User: What is the target, and which part of it does the binder cover?

Expert: It is a Rib/alpha-like domain-containing protein from Ligilactobacillus salivarius, possibly just one domain of it. The site spans a helix, neighboring strands and their loops.

User: The target sequence is: GDVTVTYPDGSKDTIPGDKVVEGKSDADKNEPKVPGDKVKVDDPNKLTEDEKSEVVKAVEDANKDENGKSTLPDGTTVTVGDNGDVTVTYPDGSKDTIPGDKVVEGKTTTESENNEPKVPGDKVKVDDPNKLT

The starting design, a 64-residue minibinder, is: QEKLSLSLIVNKMLKAIEDGDVKRYNKYREMLAEYAEENPKQRETIYKVVGKLIMEEVEKKLNQ

Backbone model:
Amino acid sequence: GDVTVTYPDGSKDTIPGDKVVEGKSDADKNEPKVPGDKVKVDDPNKLTEDEKSEVVKAVEDANKDENGKSTLPDGTTVTVGDNGDVTVTYPDGSKDTIPGDKVVEGKTTTESENNEPKVPGDKVKVDDPNKLT
Amino acid sequence: QEKLSLSLIVNKMLKAIEDGDVKRYNKYREMLAEYAEENPKQRETIYKVVGKLIMEEVEKKLNQ
Repeated sequence: GDVTVTYPDGSKDTIPGDKVVEGKSDADKNEPKVPGDKVKVDDPNKLTEDEKSEVVKAVEDANKDENGKSTLPDGTTVTVGDNGDVTVTYPDGSKDTIPGDKVVEGKTTTESENNEPKVPGDKVKVDDPNKLT
Repeated sequence: QEKLSLSLIVNKMLKAIEDGDVKRYNKYREMLAEYAEENPKQRETIYKVVGKLIMEEVEKKLNQ
């Protein structure tokens, strides 16, 4: 059953009964580690695609054990927004976030040291770009 | 290793949706399928989570 909590200021909060009992969501059981070094970006409010890839890799690397295996549940997905905010989406759909200001910092890029993860010329033609024709 | 991680694939798919780039979306959709084949214990979970993320992104685009 639902539980209604009334606060001293008169406001109310309704909590489903199963949430009042200790929930064991993936987000409750896991805490993603924040990379030790911030990723240097040109505009911390407008990351490029390459910069977002760097952030994903940094978060993935920070969440590996000594054997290189992820310490997060299998199927966990790390996504990165334009402002560097990181969302960790777990297999049960629950989420943790890491604020962008903990992950990226602004800089002026004077010389490119971009390491693009992209491999040119590996595209195979797909036969059906219209998935519901 | 040159293969993209699951998270990198997903981020590129979401960017392709944001850009409206169907060819790029399908490229990474194929890579996602390949990843799922290589990780069969995770396949169902991968499609569940990624499908939800994709649907959320599409819904955002349609509401703007």

How do they meet?

Expert: Binder helix 1 lies against the target's helix and the strand running from T77 to V80. Binder helix 3 reaches target D74, T77 and the stretch from T89 to K95. All structures and effects on binding described here come from computation, not from experiment.

User: What does R24K/Q42L do? Binder R24, in helix 2, has no lasting target contact, and Q42, in helix 3, rests against target D74.

Expert: The pair is computed to be favorable, and this design becomes the template. K24 forms a salt bridge with target E49, while L42 still rests against D74. The new charge pairing may help, as may leucine's nonpolar surface, but their effects cannot be separated.

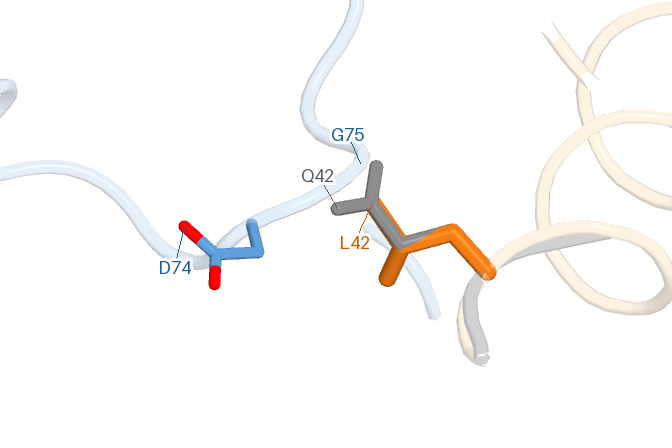
Q42L beside target D74 and G75, with the old binder laid onto the new pose; the old side chain is gray, the new one orange and the target's residues blue. The close-ups each come from a single predicted structure, whose polar contacts are dashed; the text counts only contacts that most of the models share.

User: And K24Y/V49E? Binder K24 makes that salt bridge, and V49, in helix 3, packs against target T89 and P91.

Expert: Computed binding goes down sharply, and no reliable pose emerges. Tyrosine gives up the positive charge, and glutamate brings a charge to a spot that probably prefers nonpolar packing. Either could be responsible.

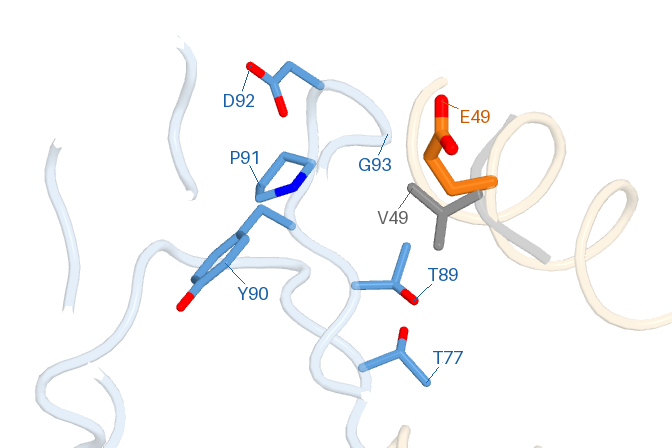
V49E with target T77 and the stretch from T89 to G93.

User: What about S7M/E18K in helix 1? Binder S7 sits against target V78 and hydrogen-bonds to its backbone, while E18 lies near the like-charged target D82.

Expert: This design comes out far behind in the prediction, with no dependable placement. Lysine should ease the repulsion, so suspicion falls on methionine, which is larger than serine and lacks its hydroxyl. This pair alone cannot settle that.

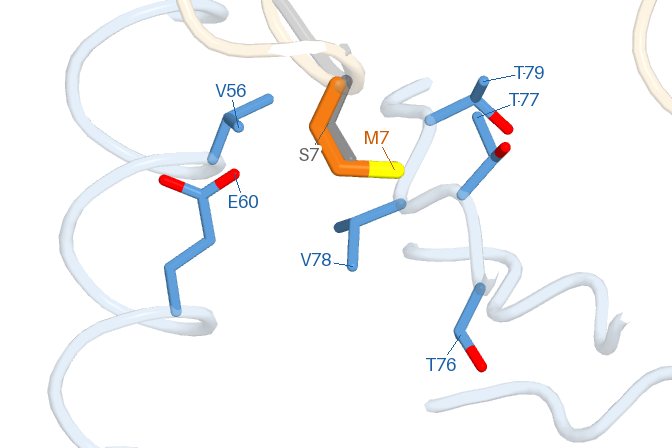
S7M laid onto the template's pose, near target V56, E60 and T76 to T79.

User: How does L6G/L8A fare? Binder L6 touches target G75, and L8 lies against S53, V56 and K57 on the target's helix.

Expert: It is predicted to be very damaging, leaving the pose uncertain. Both changes remove hydrophobic surface, and glycine may also loosen the start of helix 1.

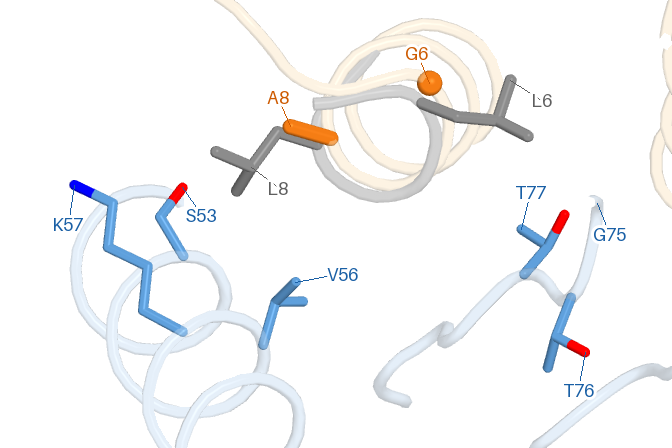
L6G/L8A laid onto the template's pose, with target S53, V56, K57 and G75 to T77.

User: What happens with S7E alone, at the serine that bonds to target V78?

Expert: It is computed to be strongly unfavorable, and the binder finds no convincing position. Glutamate is probably too long for a spot so close to the target's backbone, and its charge may clash with nearby target E60.

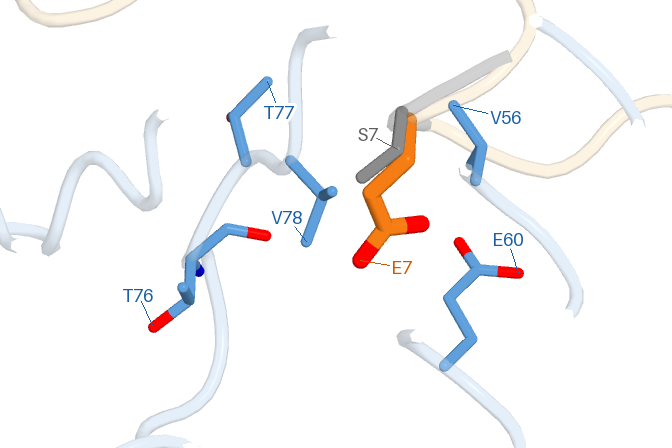
S7E laid onto the template's pose, near target V56, E60 and T76 to V78.

User: And S7E/L42A, which also shortens the binder leucine against target D74?

Expert: It falls far behind in the prediction, again without a trustworthy pose. S7E does that by itself, so this shows only that alanine at 42 offers no rescue.

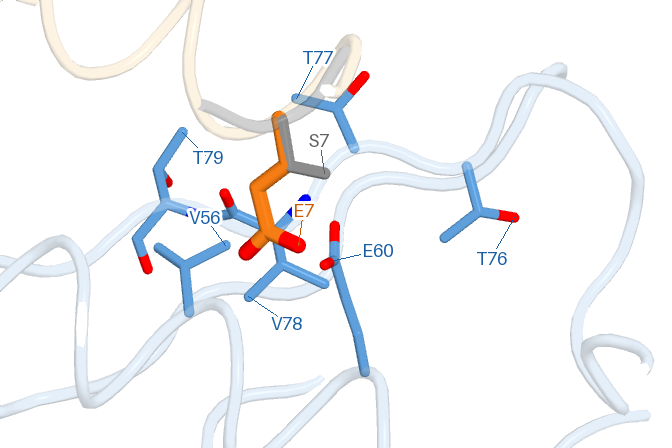
S7E, from the paired change, laid onto the template's pose beside target V56, E60 and T76 to T79.

User: What about N11K? Binder N11, in helix 1, hydrogen-bonds to the backbone of target V78 and V80 and touches T79.

Expert: Computed binding drops steeply, and the complex cannot be modelled with confidence. Asparagine's short amide can both donate and accept hydrogen bonds, which suits an exposed strand edge. Lysine is longer and can only donate, so it likely cannot reproduce that fit.

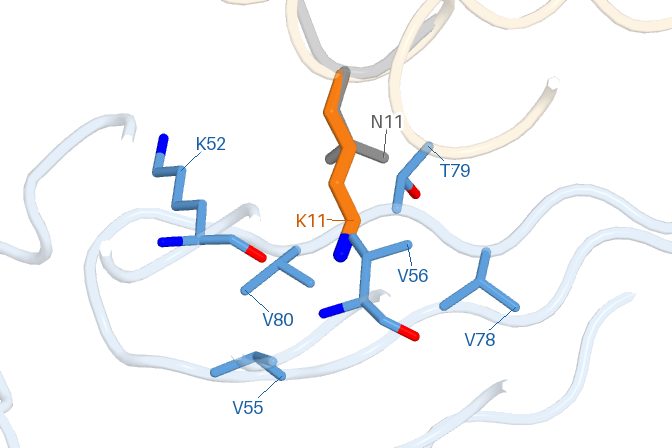
N11K laid onto the template's pose, with target K52, V55, V56, V78, T79 and V80.

User: How about S7I, putting a branched, nonpolar side chain where serine meets target V78?

Expert: That is predicted to be severely damaging, with no settled pose. Methionine, glutamate and isoleucine differ chemically, but all are larger than serine and lack its hydroxyl. Position 7 therefore seems to need a small hydrogen-bonding side chain.

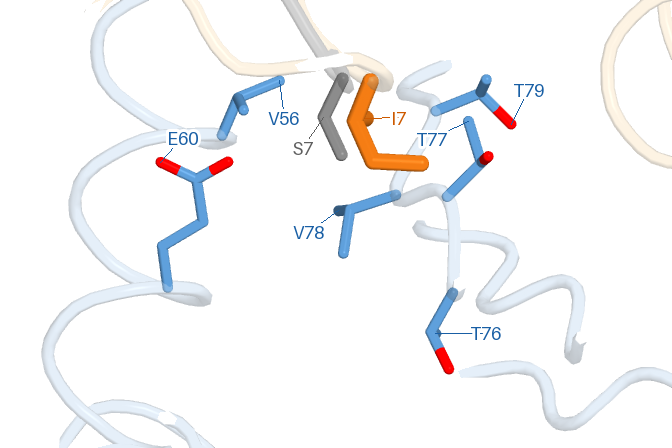
S7I laid onto the template's pose, among target V56, E60 and T76 to T79.

User: What does K48H do? Binder K48, in helix 3, only grazes target D92.

Expert: It is predicted to be tolerated, with essentially no difference, so the template stays. H48 just brushes target P91. The position probably lies too far toward the rim to matter much.

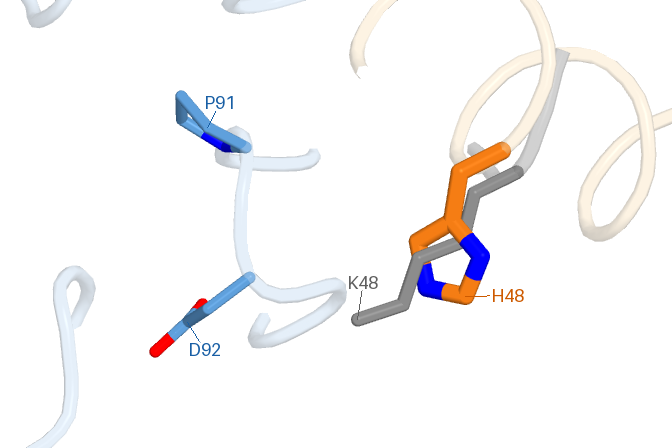
K48H beside target P91 and D92.

User: And K52M? Binder K52, also in helix 3, hydrogen-bonds to the backbone of target G93.

Expert: This design comes out ahead in the prediction and is the new template. M52 packs against G93, although the salt bridge between binder K24 and target E49 disappears in this model. Methionine may suit the spot because it covers the glycine without bringing a positive charge near target K95.

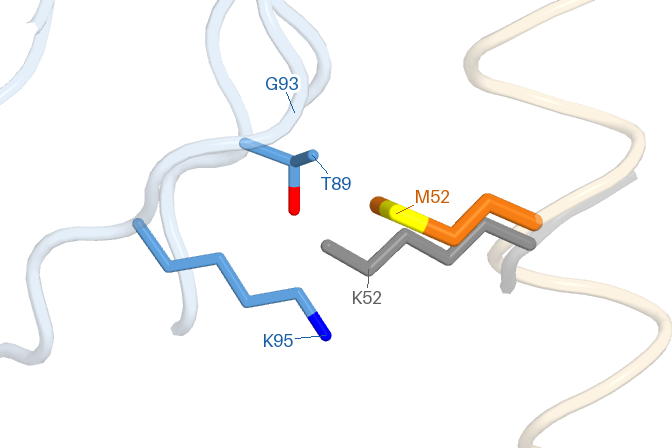
K52M with target T89, G93 and K95.

User: What about L8Y/E56K? Binder L8 packs against the target's helix, and E56, in helix 3, forms a salt bridge with target K95.

Expert: The pair is computed to be unfavorable. Y8 makes only faint contact with target S53 and V56, and K56 puts a like charge beside K95. Binder S7 gains a hydrogen bond to target E60, but poorer packing, repulsion or both apparently outweigh it.

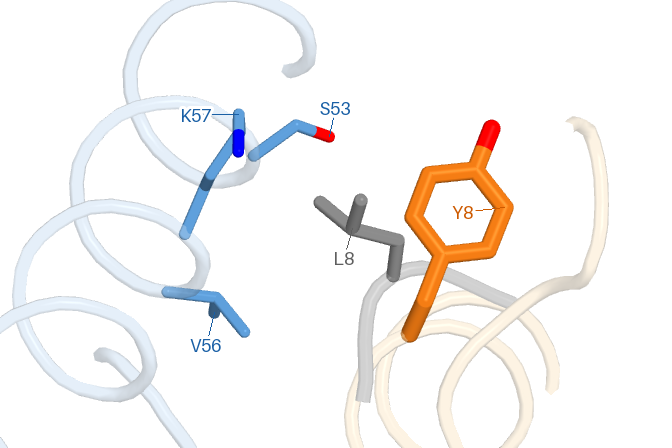
L8Y beside target S53, V56 and K57.

User: How does L42K do, replacing the binder leucine that rests on target D74?

Expert: Computed binding goes down heavily, and no credible pose remains. Lysine might seem a natural partner for aspartate, and the contacts do not explain the loss. A nearby opposite charge is evidently no guarantee of a predicted gain.

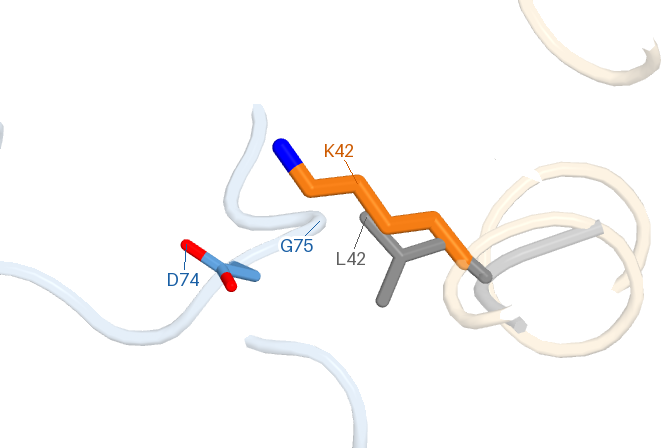
L42K laid onto the template's pose, near target D74 and G75.

User: And L42Y/E56D, at the binder residues touching target D74 and pairing with target K95?

Expert: It comes out behind in the prediction. Y42 still lies against D74, and D56 keeps the salt bridge, so the contacts reveal no clear cause. The bulkier ring or the shorter acid may fit less well.

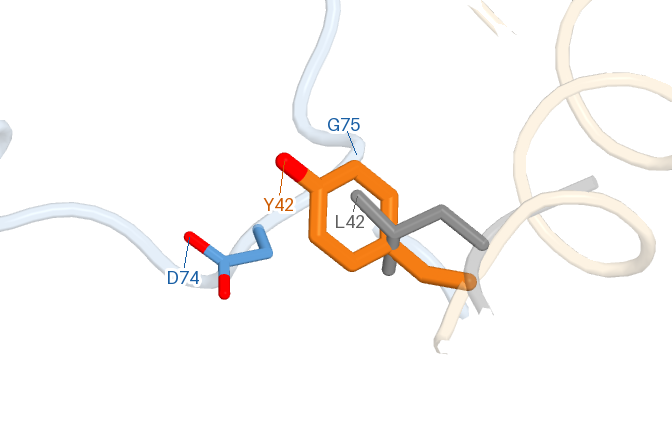
L42Y beside target D74 and G75.

User: What about V10N? Binder V10, in helix 1, packs against target T77.

Expert: It is predicted to be damaging. N10 still touches T77, and binder S7 picks up a hydrogen bond to target E60. Valine probably matches threonine's methyl group better than a polar amide does.

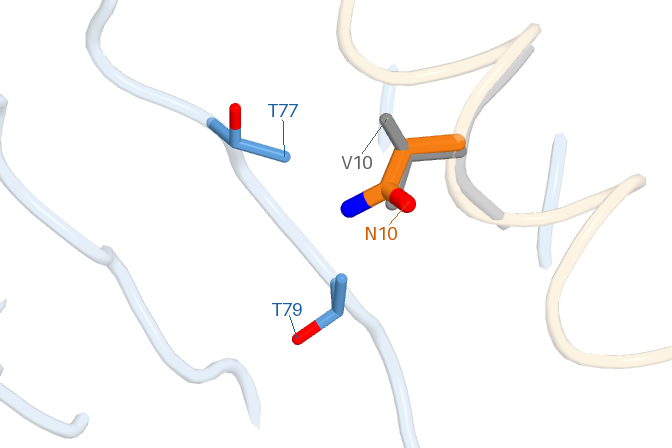
V10N with target T77 and T79.

User: What does K15Q do? In the template, binder K15, in helix 1, makes only slight contact with target E49.

Expert: It is predicted to be advantageous and is carried into the template. Q15 packs against E49 and hydrogen-bonds to target K52. Binder L14 now meets target T79, and binder E18 forms a salt bridge with target K52, though binder D19 comes near the like-charged E49. A neutral amide can accept a hydrogen bond from a lysine that another lysine would repel, which may let the helix settle closer.

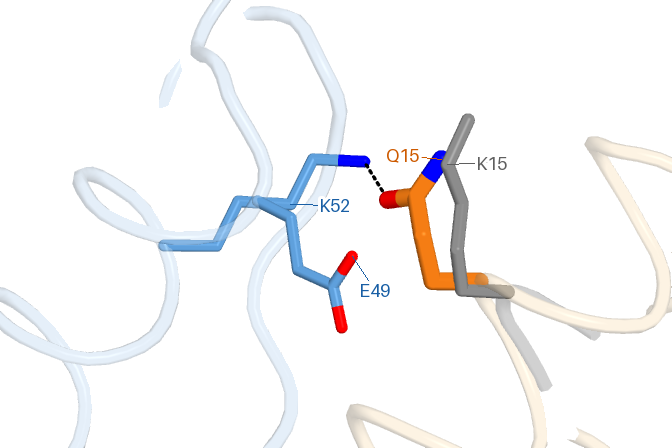
K15Q beside target E49 and K52.

User: And E30M/E37M? Neither of these binder glutamates in helix 2 keeps any contact with the target.

Expert: The pair is computed to be neutral, and the template is unchanged. Neither methionine engages the target, which likely explains the lack of effect.

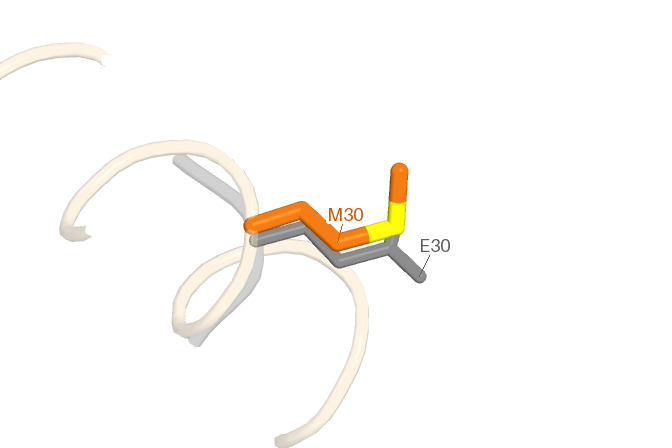
E30M, with no target residue close enough to be drawn.

User: Which design is best overall?

Expert: The one carrying K15Q/R24K/Q42L/K52M. It comes out far ahead of the start in the prediction, with a confidently modelled interface in which binder K24 again pairs with target E49.

Its sequence is: QEKLSLSLIVNKMLQAIEDGDVKKYNKYREMLAEYAEENPKLRETIYKVVGMLIMEEVEKKLNQ

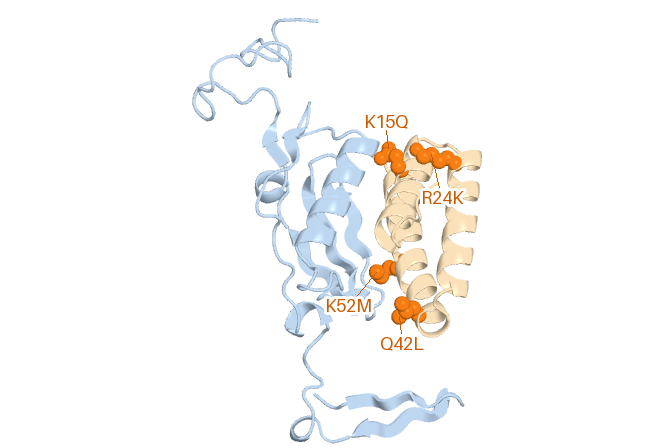
The whole final complex, with the target pale blue, the binder pale orange and the side chains that differ from the start as orange spheres.

User: So what does this target want from a binder?

Expert: The predictions favor a small serine at binder position 7 and an asparagine at 11, hydrogen-bonded to the target's strand backbone at V78 and V80. Around them they favor nonpolar packing, from V10 on target T77, L42 on D74 and M52 on G93. Binder L6, L8 and V49 probably contribute too, though they are changed only in pairs.

Toward the edges, the predictions favor a neutral glutamine at 15 facing target K52 and, less certainly, binder K24 and E56 opposite target E49 and K95. Binder positions 30, 37 and 48 accept the changes tried. The things to avoid are larger side chains at 7, lysine at 11 or 42, a polar amide at 10, and probably a positive charge facing target K95.